# Editing a minibinder against a bacterial intradiol ring-cleavage dioxygenase

The starting design is a largely helical, 83-residue minibinder that lies against a bacterial intradiol ring-cleavage dioxygenase.

Target sequence: MSGSVVNALTLSGINRSDIRASVGSASATAPGLPVQLTITLVNSGAGCTPMAGYVIYLWHCTRDGLYSLYSSGVTAQNYLRGIQVTNASGQVTFTTIFPGCYSGRMPHIHVEVYPSLSSATSYANKIKTSQFALDRSICSTVYSTVTGYSASVSNLAAISFATDNVFSDNTSAQLAAQTIALTGDTTNGYTGTVTLGMTL

Starting binder sequence: SLIDFLVKIRNYNITFKAFKYLAKKLTPEELVKFFEEFIEKLKKDSDGSDEDEQFKIVAYENFQYVFEKRFPGVFIPGFYFYI

Computed backbone of the complex, before any changes:
Amino acid sequence: MSGSVVNALTLSGINRSDIRASVGSASATAPGLPVQLTITLVNSGAGCTPMAGYVIYLWHCTRDGLYSLYSSGVTAQNYLRGIQVTNASGQVTFTTIFPGCYSGRMPHIHVEVYPSLSSATSYANKIKTSQFALDRSICSTVYSTVTGYSASVSNLAAISFATDNVFSDNTSAQLAAQTIALTGDTTNGYTGTVTLGMTL
Amino acid sequence: SLIDFLVKIRNYNITFKAFKYLAKKLTPEELVKFFEEFIEKLKKDSDGSDEDEQFKIVAYENFQYVFEKRFPGVFIPGFYFYI
């Protein structure tokens, strides 16, 4: 990292549902198994009512376990990062790829919530941060079967939800709520759903 | 020093536990200062390998998690990071 922190929220074109391609002057597309992820944002302190008009920032690593903007080999890219505004049902849908597994963490997807598009220009304005988990057996199947994920096989073998420092800090119920419900296969990709709760 | 120790051993679990311990003891400003010194020494000690780069990324990720959990909604001027 050439000594600077890049604020992805200010990238021109970052408000997009398909996060697989870089935006702006960067042009690469991240290869990987397709995933369509729908996130429902609810106010858990108010009977899990949908939170419309909020901004969801989603980011995760490549199929090789590298983060655009920061990891060697992909510092020039900004793919696998995007924002979307929740609809009347509190929902956003992203088109992305299945994340790889890098050393030291279970496979995961990062999520942040901002109150509005205008506030989604500085990380100081975030009102929620969390991570979604992916089912271990689905991850194992994807990594051992799908082209480009082979580096993730040994990394996944060396970690568990019990030894992952972030997920092991949560109760079993919290981890279950953070786990994406995935449907699909290694040929056609996956569709996922997950509910993110927060208290206002 | 604790920073020199953590930079030398490059262990995910020990580093995470150190961040959690310090978050209980330090103000948010002091914790950010500790992390900035840790990262600066880690960069200085780095050989540029993929392994060193990966450890730095995990350190940022772990620190962000610890800070946000301990000090929800707290903003430190001049400090921010994204992975």

All structures and outcomes here are computed predictions, untested by experiment.

The binder's helix 4 supplies most of the interface. Its Glu61 reaches the target's Tyr67, Tyr102, Arg105, His108 and His110, while its Ile57 and Val58 lean on the target's Tyr67 and Tyr102. Helix 2 meets the target's Ser103, Gly104, Asn165 and Asp169, and the binder's C-terminal loop extends to the target's Tyr70 and Arg81.

Each variant is made from and compared with the incumbent, the best design so far. Edits always refer to the binder.

## N62F

The binder's Asn62, in helix 4, only grazes the target's Asn165. Replacing it with phenylalanine is predicted to boost binding greatly, and the variant becomes the incumbent. The ring rests against the target's Arg105, Asn165 and Val166, probably filling space that the small amide leaves open. Even polar residues offer carbon surfaces for a ring to cover.

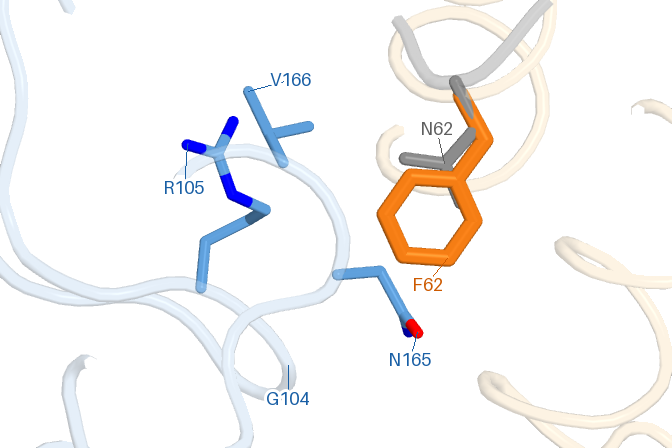
N62F, with the old side chain in gray, the new in orange, and the target's Gly104, Arg105, Asn165 and Val166 in blue. Here and below, any dashes link polar atoms that lie close in one sampled model; only those that persist from model to model count as bonds in the text.

## E61D/F62V

The binder's Glu61 hydrogen-bonds to the target's Tyr102, His108 and His110 and forms a salt bridge with Arg105, which the binder's Phe62 also touches. Shortening both is predicted to be strongly deleterious, so the incumbent stays. The variant cannot be placed reliably on the target. Lost reach and lost bulk are both plausible causes.

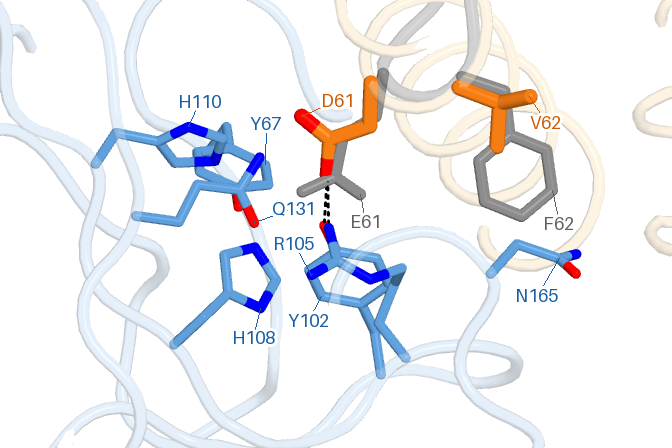
E61D/F62V near the target's Tyr102, Arg105, His108, His110 and Asn165.

## Y82P

In the incumbent, Tyr82 of the binder's terminal loop touches the target's Tyr123 and hydrogen-bonds to its Lys126. Proline is predicted to be neutral and is not kept. It lies against the target's Val5 and Tyr70, with a backbone hydrogen bond to the latter, apparently an even trade.

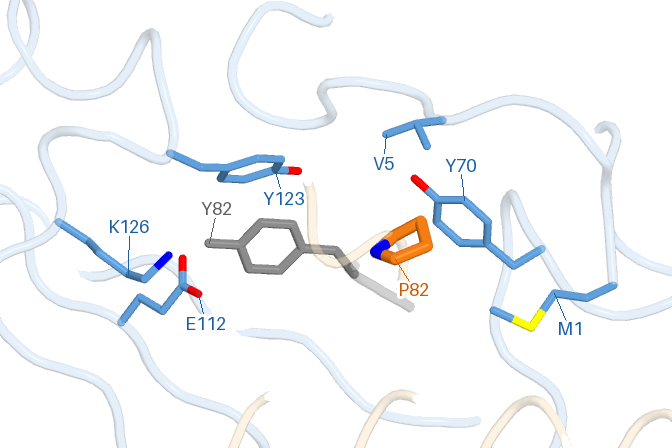
Y82P with the target's Val5, Tyr70, Tyr123 and Lys126.

## D50K/Y65H

In the binder's helix 4, Asp50 has no lasting target contact, while Tyr65 covers the target's Val166 and Asp169 and hydrogen-bonds to that aspartate. The pair is predicted to be beneficial and is carried forward.

His65 keeps the tyrosine's partners, and Lys50 finds none. Elsewhere, the binder's Phe16 and Lys20 settle against the target's Asp169. A closer fit there may explain the gain, but neither edit can be credited alone.

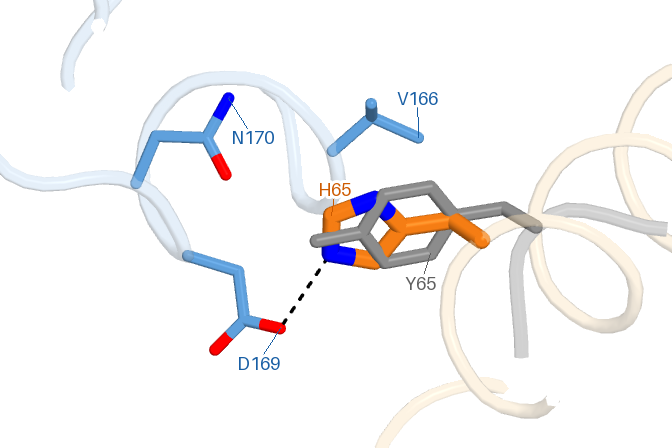
Y65H beside the target's Val166, Asp169 and Asn170.

## Y60H/Y82P

The binder's Tyr60, in helix 4, now has no stable partner, and its Tyr82 only brushes the target's Tyr70. Editing both is predicted to leave binding about unchanged, and the incumbent stands. Both new residues touch the target's Met1, and Pro82 also meets its Val5 and Tyr70. Contacts near a chain terminus may be too mobile to add much.

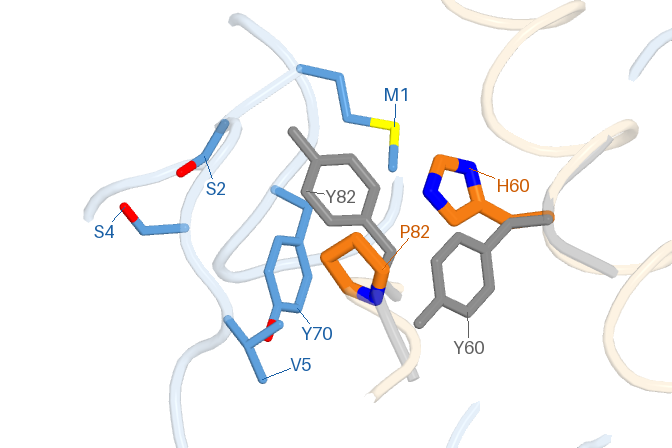
Y60H/Y82P with the target's Met1, Val5 and Tyr70.

## V58W/H65Y

The binder's Val58 nestles against the target's Tyr102 and Arg105, and its His65 against the target's Val166 and Asp169. This variant is predicted to diminish binding sharply and is dropped.

Tyr65 retains the histidine's contacts, but Trp58 only skims the target's Gly104 and Arg105, and helix 2 loses its hold on the target's Asp169. The indole is probably too large for the valine's space, though it is not tested alone.

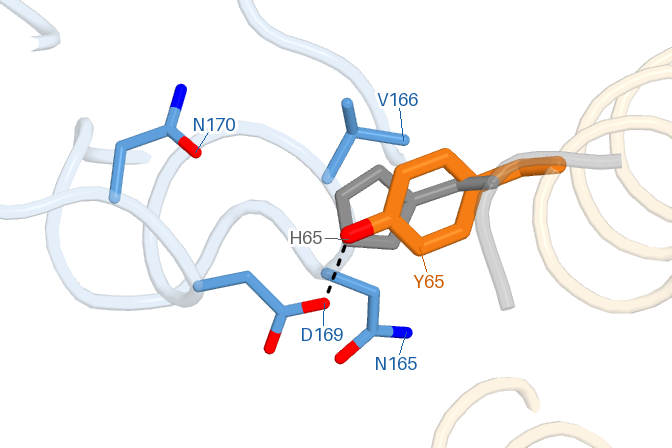
H65Y near the target's Asn165, Val166 and Asp169.

## Q54D

Gln54, in the binder's helix 4, rests on the target's Tyr102. Aspartate is predicted to be neutral, leaving the incumbent in place. It keeps that contact and adds hydrogen bonds to the backbone and side chain of the target's Ser103. The cost of stripping water from a carboxylate may cancel their benefit.

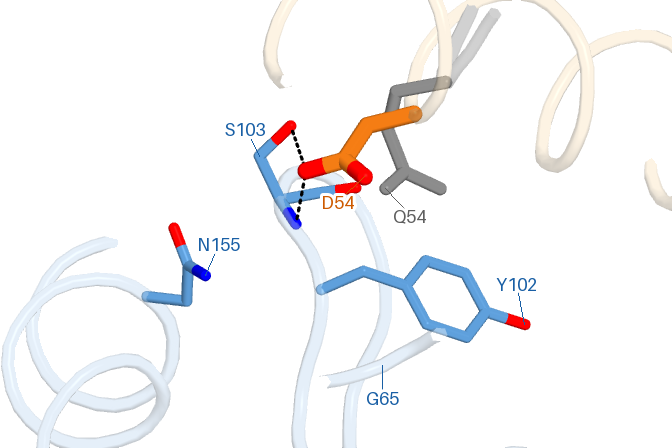
Q54D beside the target's Tyr102 and Ser103.

## Q54D/K56E/Y82P

Two familiar edits return with one at the binder's Lys56, a helix 4 residue without a regular partner. Gln54 touches the target's Tyr102, and Tyr82 hardly reaches the target's Tyr70. Together the edits are predicted to boost binding, and all three enter the incumbent.

Asp54 hydrogen-bonds to the target's Ser103. The binder's Glu56, Ile57 and Pro82 gather around the target's Tyr70, with Glu56 hydrogen-bonding to it. Since Q54D and Y82P are each neutral alone, the gain may come from K56E or from the combination.

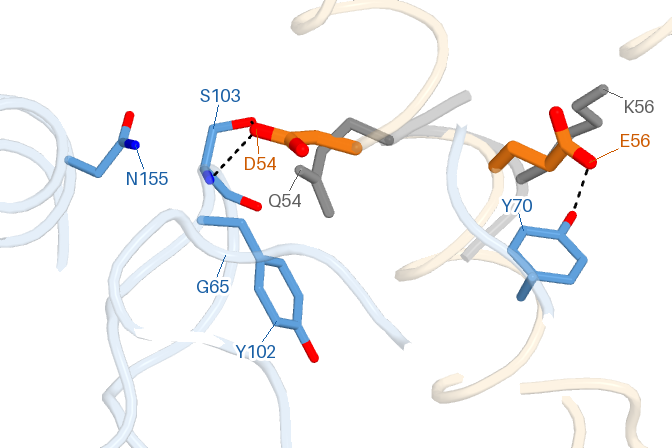
Q54D/K56E with the target's Tyr70, Tyr102 and Ser103.

## Y12T

Tyr12, in the binder's helix 2, lies over the target's Ser103 and Gly104 and hydrogen-bonds to the serine. The change to threonine is predicted to be neutral and is not adopted. Thr12 gives up those contacts and merely grazes the target's Asn165. The contacts do not explain why this costs so little.

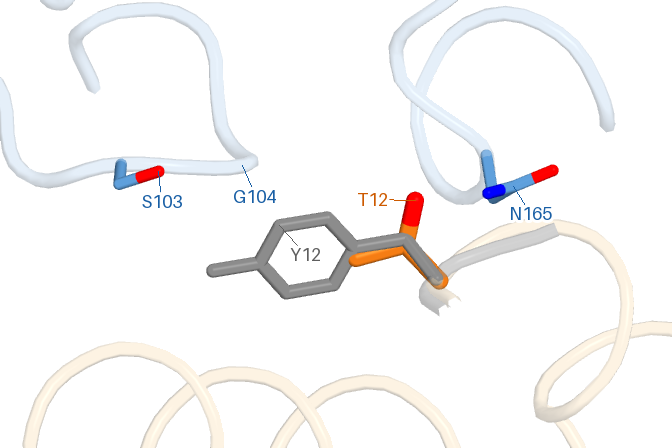
Y12T near the target's Ser103, Gly104 and Asn165.

## E36L/F75L/I83L

The binder's Glu36, in helix 3, brushes the target's Met1. In the terminal loop, Phe75 touches the target's Ala124, and Ile83 meets the target's Tyr67 and Tyr70 while its backbone hydrogen-bonds to Arg81. Binding is predicted to stay much the same, so the incumbent remains. The leucines reproduce these contacts, suggesting that exact shape matters little here.

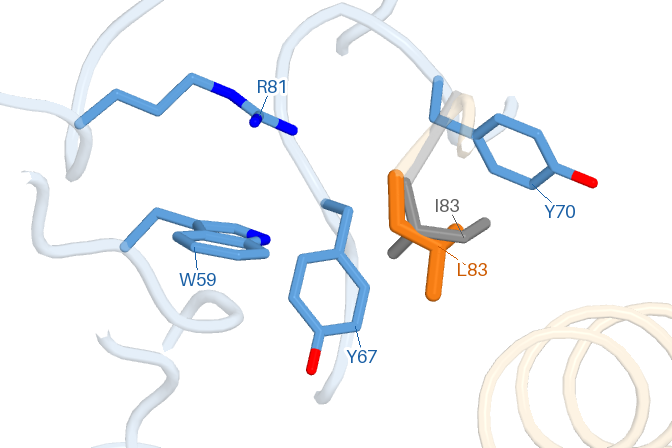
I83L among the target's Trp59, Tyr67, Tyr70 and Arg81.

## E53D/H65Y

In helix 4, the binder's Glu53 hydrogen-bonds to the target's Ser72, and its His65 to the target's Asp169. This pair is predicted to be neutral and is set aside. Asp53 loses the serine, which suggests that bond is dispensable. Tyr65 again matches histidine's contacts, strengthening the suspicion that tryptophan causes the loss in V58W/H65Y.

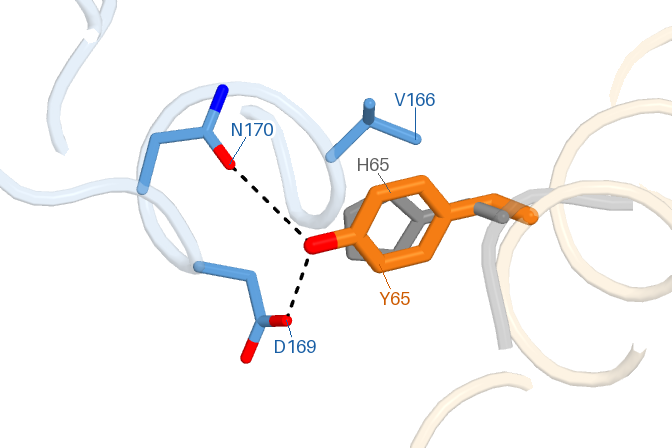
H65Y with the target's Val166, Asp169 and Asn170.

## V58F/Y60R/F79M

The binder's Val58 sits against the target's Tyr102 and Arg105, Tyr60 now rests on the target's Tyr70, and loop residue Phe79 skims the target's Met1. The variant is predicted to be strongly deleterious and is discarded.

Phe58 keeps only Arg105 of valine's partners, Arg60 scarcely reaches the target's Val5, and Met79 has no lasting contact. Crowding at position 58 would fit both this result and the tryptophan variant, although the other edits may contribute.

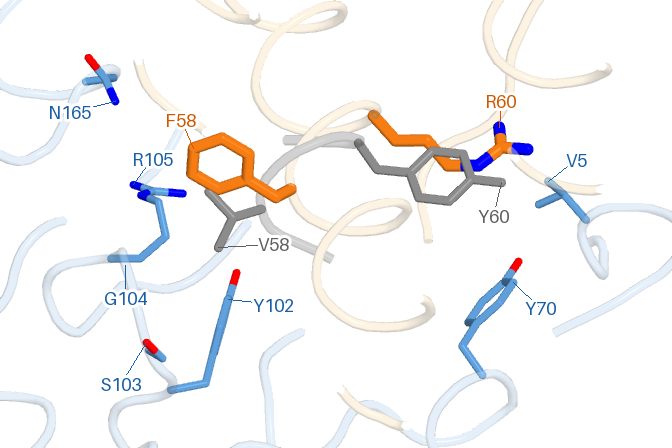
V58F/Y60R near the target's Val5, Tyr70, Tyr102 and Arg105.

## I57L

Ile57, in the binder's helix 4, lies among the target's Tyr67, Tyr70 and Tyr102. Leucine is predicted to be neutral, and isoleucine stays. The new side chain touches the same rings, so this aromatic patch seems to accept either branching pattern.

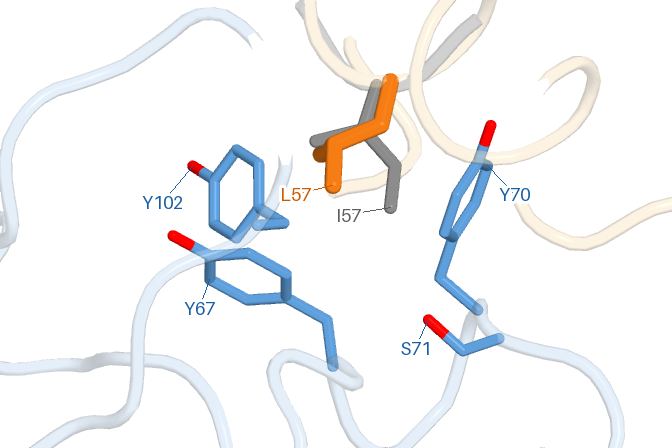
I57L among the target's Tyr67, Tyr70 and Tyr102.

## N13D/E40R/F75L

The binder's Asn13, in helix 2, hydrogen-bonds to the target's Asn165. Its Glu40, in helix 3, has no consistent partner, and its Phe75 touches the target's Ala124. These edits are predicted to have little effect on binding and are not kept. Asp13 preserves the hydrogen bond, Leu75 preserves the alanine contact and Arg40 remains unengaged, which probably accounts for the tolerance.

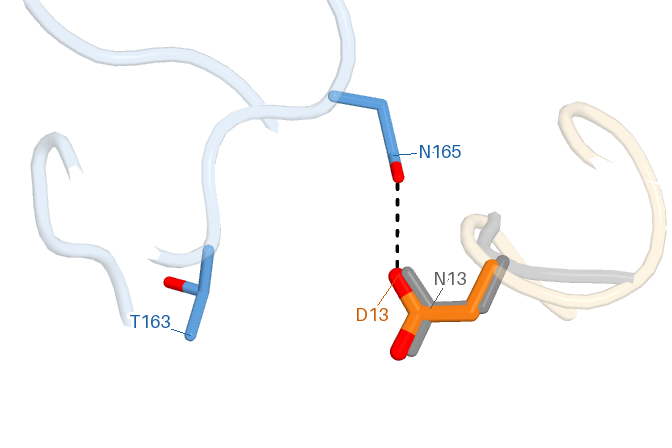
N13D beside the target's Thr163 and Asn165.

## Y12L/N13D/K50M

The binder's Tyr12 and Asn13 hydrogen-bond to the target's Ser103 and Asn165, respectively, and its Lys50 now leans on the target's Leu66. Changing all three is predicted to diminish binding greatly, and the incumbent holds.

No reliable bound arrangement emerges, so contacts cannot explain the loss. Earlier variants tolerate both removal of Tyr12 and N13D. The cause could be leucine specifically, the replacement of Lys50, or the combination.

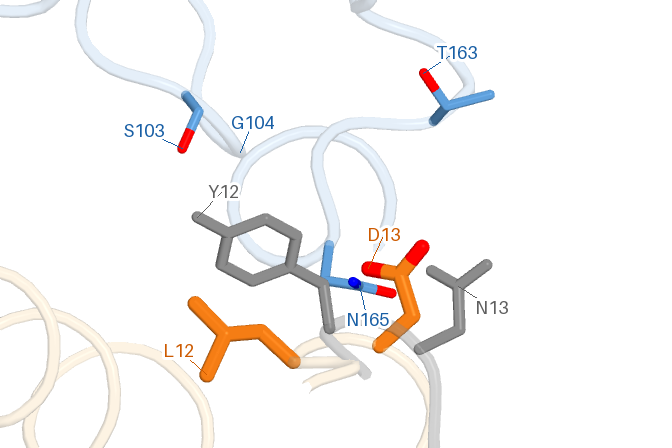
Y12L/N13D laid onto the incumbent's pose, with the target's Ser103, Gly104 and Asn165.

## E68R

Glu68, late in the binder's helix 4, forms a salt bridge with the target's Lys126. Reversing its charge is predicted to be neutral, and glutamate is retained. Arg68 rests on the target's Thr129 instead. The salt bridge may be worth little, as is common where water competes for the charges.

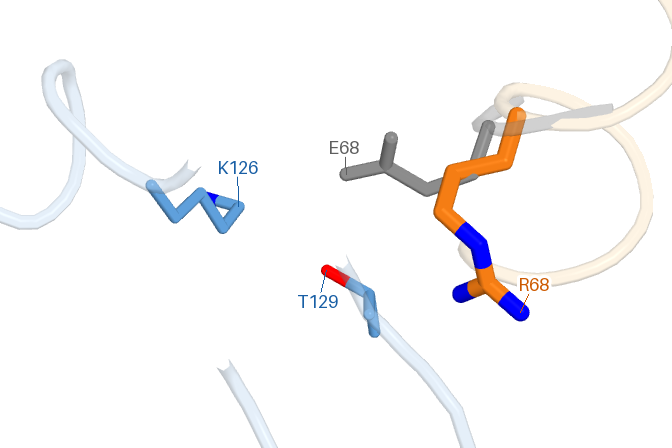
E68R with the target's Lys126 and Thr129.

## E56Y/E61L/K69N

Three charged residues of the binder's helix 4 change. Glu56 hydrogen-bonds to the target's Tyr70, Glu61 engages the target's Tyr67, Tyr102, Arg105, His108 and His110, and Lys69 pairs with the target's Asp169. The result is predicted to be strongly deleterious, and nothing carries forward.

Tyr56 shifts to the target's Met1, Leu61 touches only the target's His110, and Asn69 all but loses the aspartate. Leucine's inability to sustain the polar network is a likely cause, though the three losses cannot be separated.

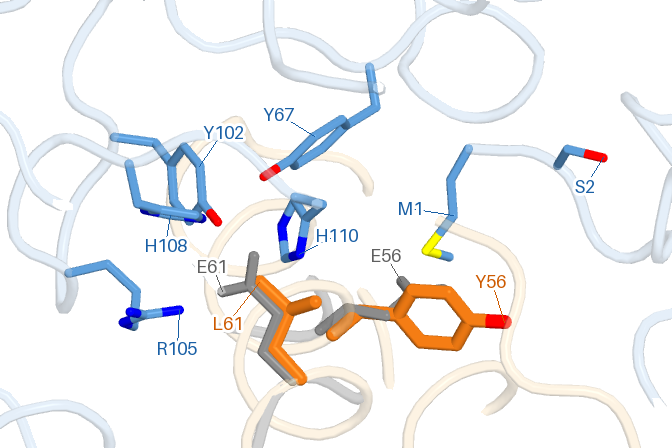
E56Y/E61L with the target's Met1, Tyr67, Tyr102, Arg105, His108 and His110.

## F16L/E61Y

The binder's Phe16, in helix 2, covers the target's Asn165 and Asp169, while its Glu61 holds the same polar network. This variant is predicted to diminish binding steeply and is rejected.

Leu16 retains only the target's Asn165. Tyr61 lies against the target's His110 and hydrogen-bonds to its Trp59, but the original network is gone. Every variant that replaces Glu61 fares much worse, suggesting that both its length and its charge matter, although each includes other edits.

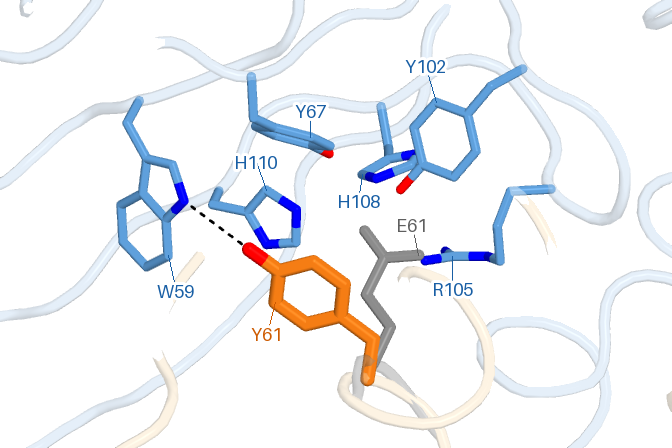
E61Y among the target's Trp59, Tyr102, Arg105, His108 and His110.

## The final design: D50K/Q54D/K56E/N62F/Y65H/Y82P

The best design overall combines N62F, D50K/Y65H and Q54D/K56E/Y82P, and is predicted to bind far better than the start.

Final binder sequence: SLIDFLVKIRNYNITFKAFKYLAKKLTPEELVKFFEEFIEKLKKDSDGSKEDEDFEIVAYEFFQHVFEKRFPGVFIPGFYFPI

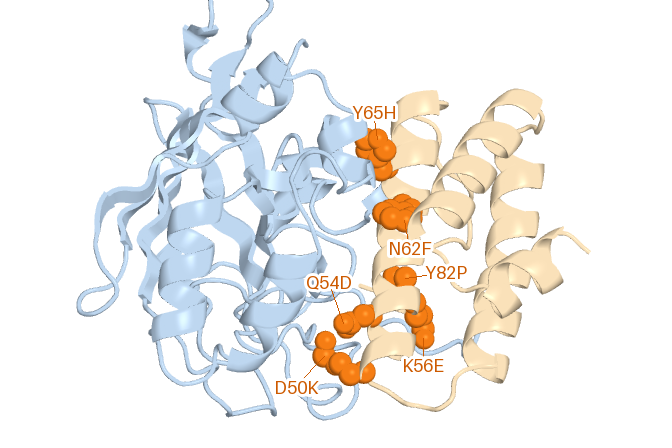
The final complex, with the target in pale blue, the binder in pale orange and side chains that differ from the start as orange spheres.

## What this target wants from a binder

The predictions favor an interface carried by the binder's helix 4. At its center, glutamate at 61 reaches the target's cluster of tyrosines, histidines and Arg105. Phenylalanine at 62, the only edit predicted to help on its own, covers the target's Asn165 and Val166. A compact valine suits position 58, and either isoleucine or leucine suits 57.

Around this core, the favored binder combines Asp54 at the target's Ser103 with Glu56 and Pro82 at the target's Tyr70. It keeps Lys50 and surrounds the target's Asp169 with Phe16, Lys20, Lys69 and a hydrogen-bonding ring, histidine or tyrosine, at 65. Binder positions 53, 68, 75 and 83 appear more forgiving.

The predictions argue against large aromatics at 58, shorter or uncharged residues at 61, and the combination Y12L/N13D/K50M, though each warning rests on variants with several edits. They favor filling the space at 62 while preserving the polar network beside it.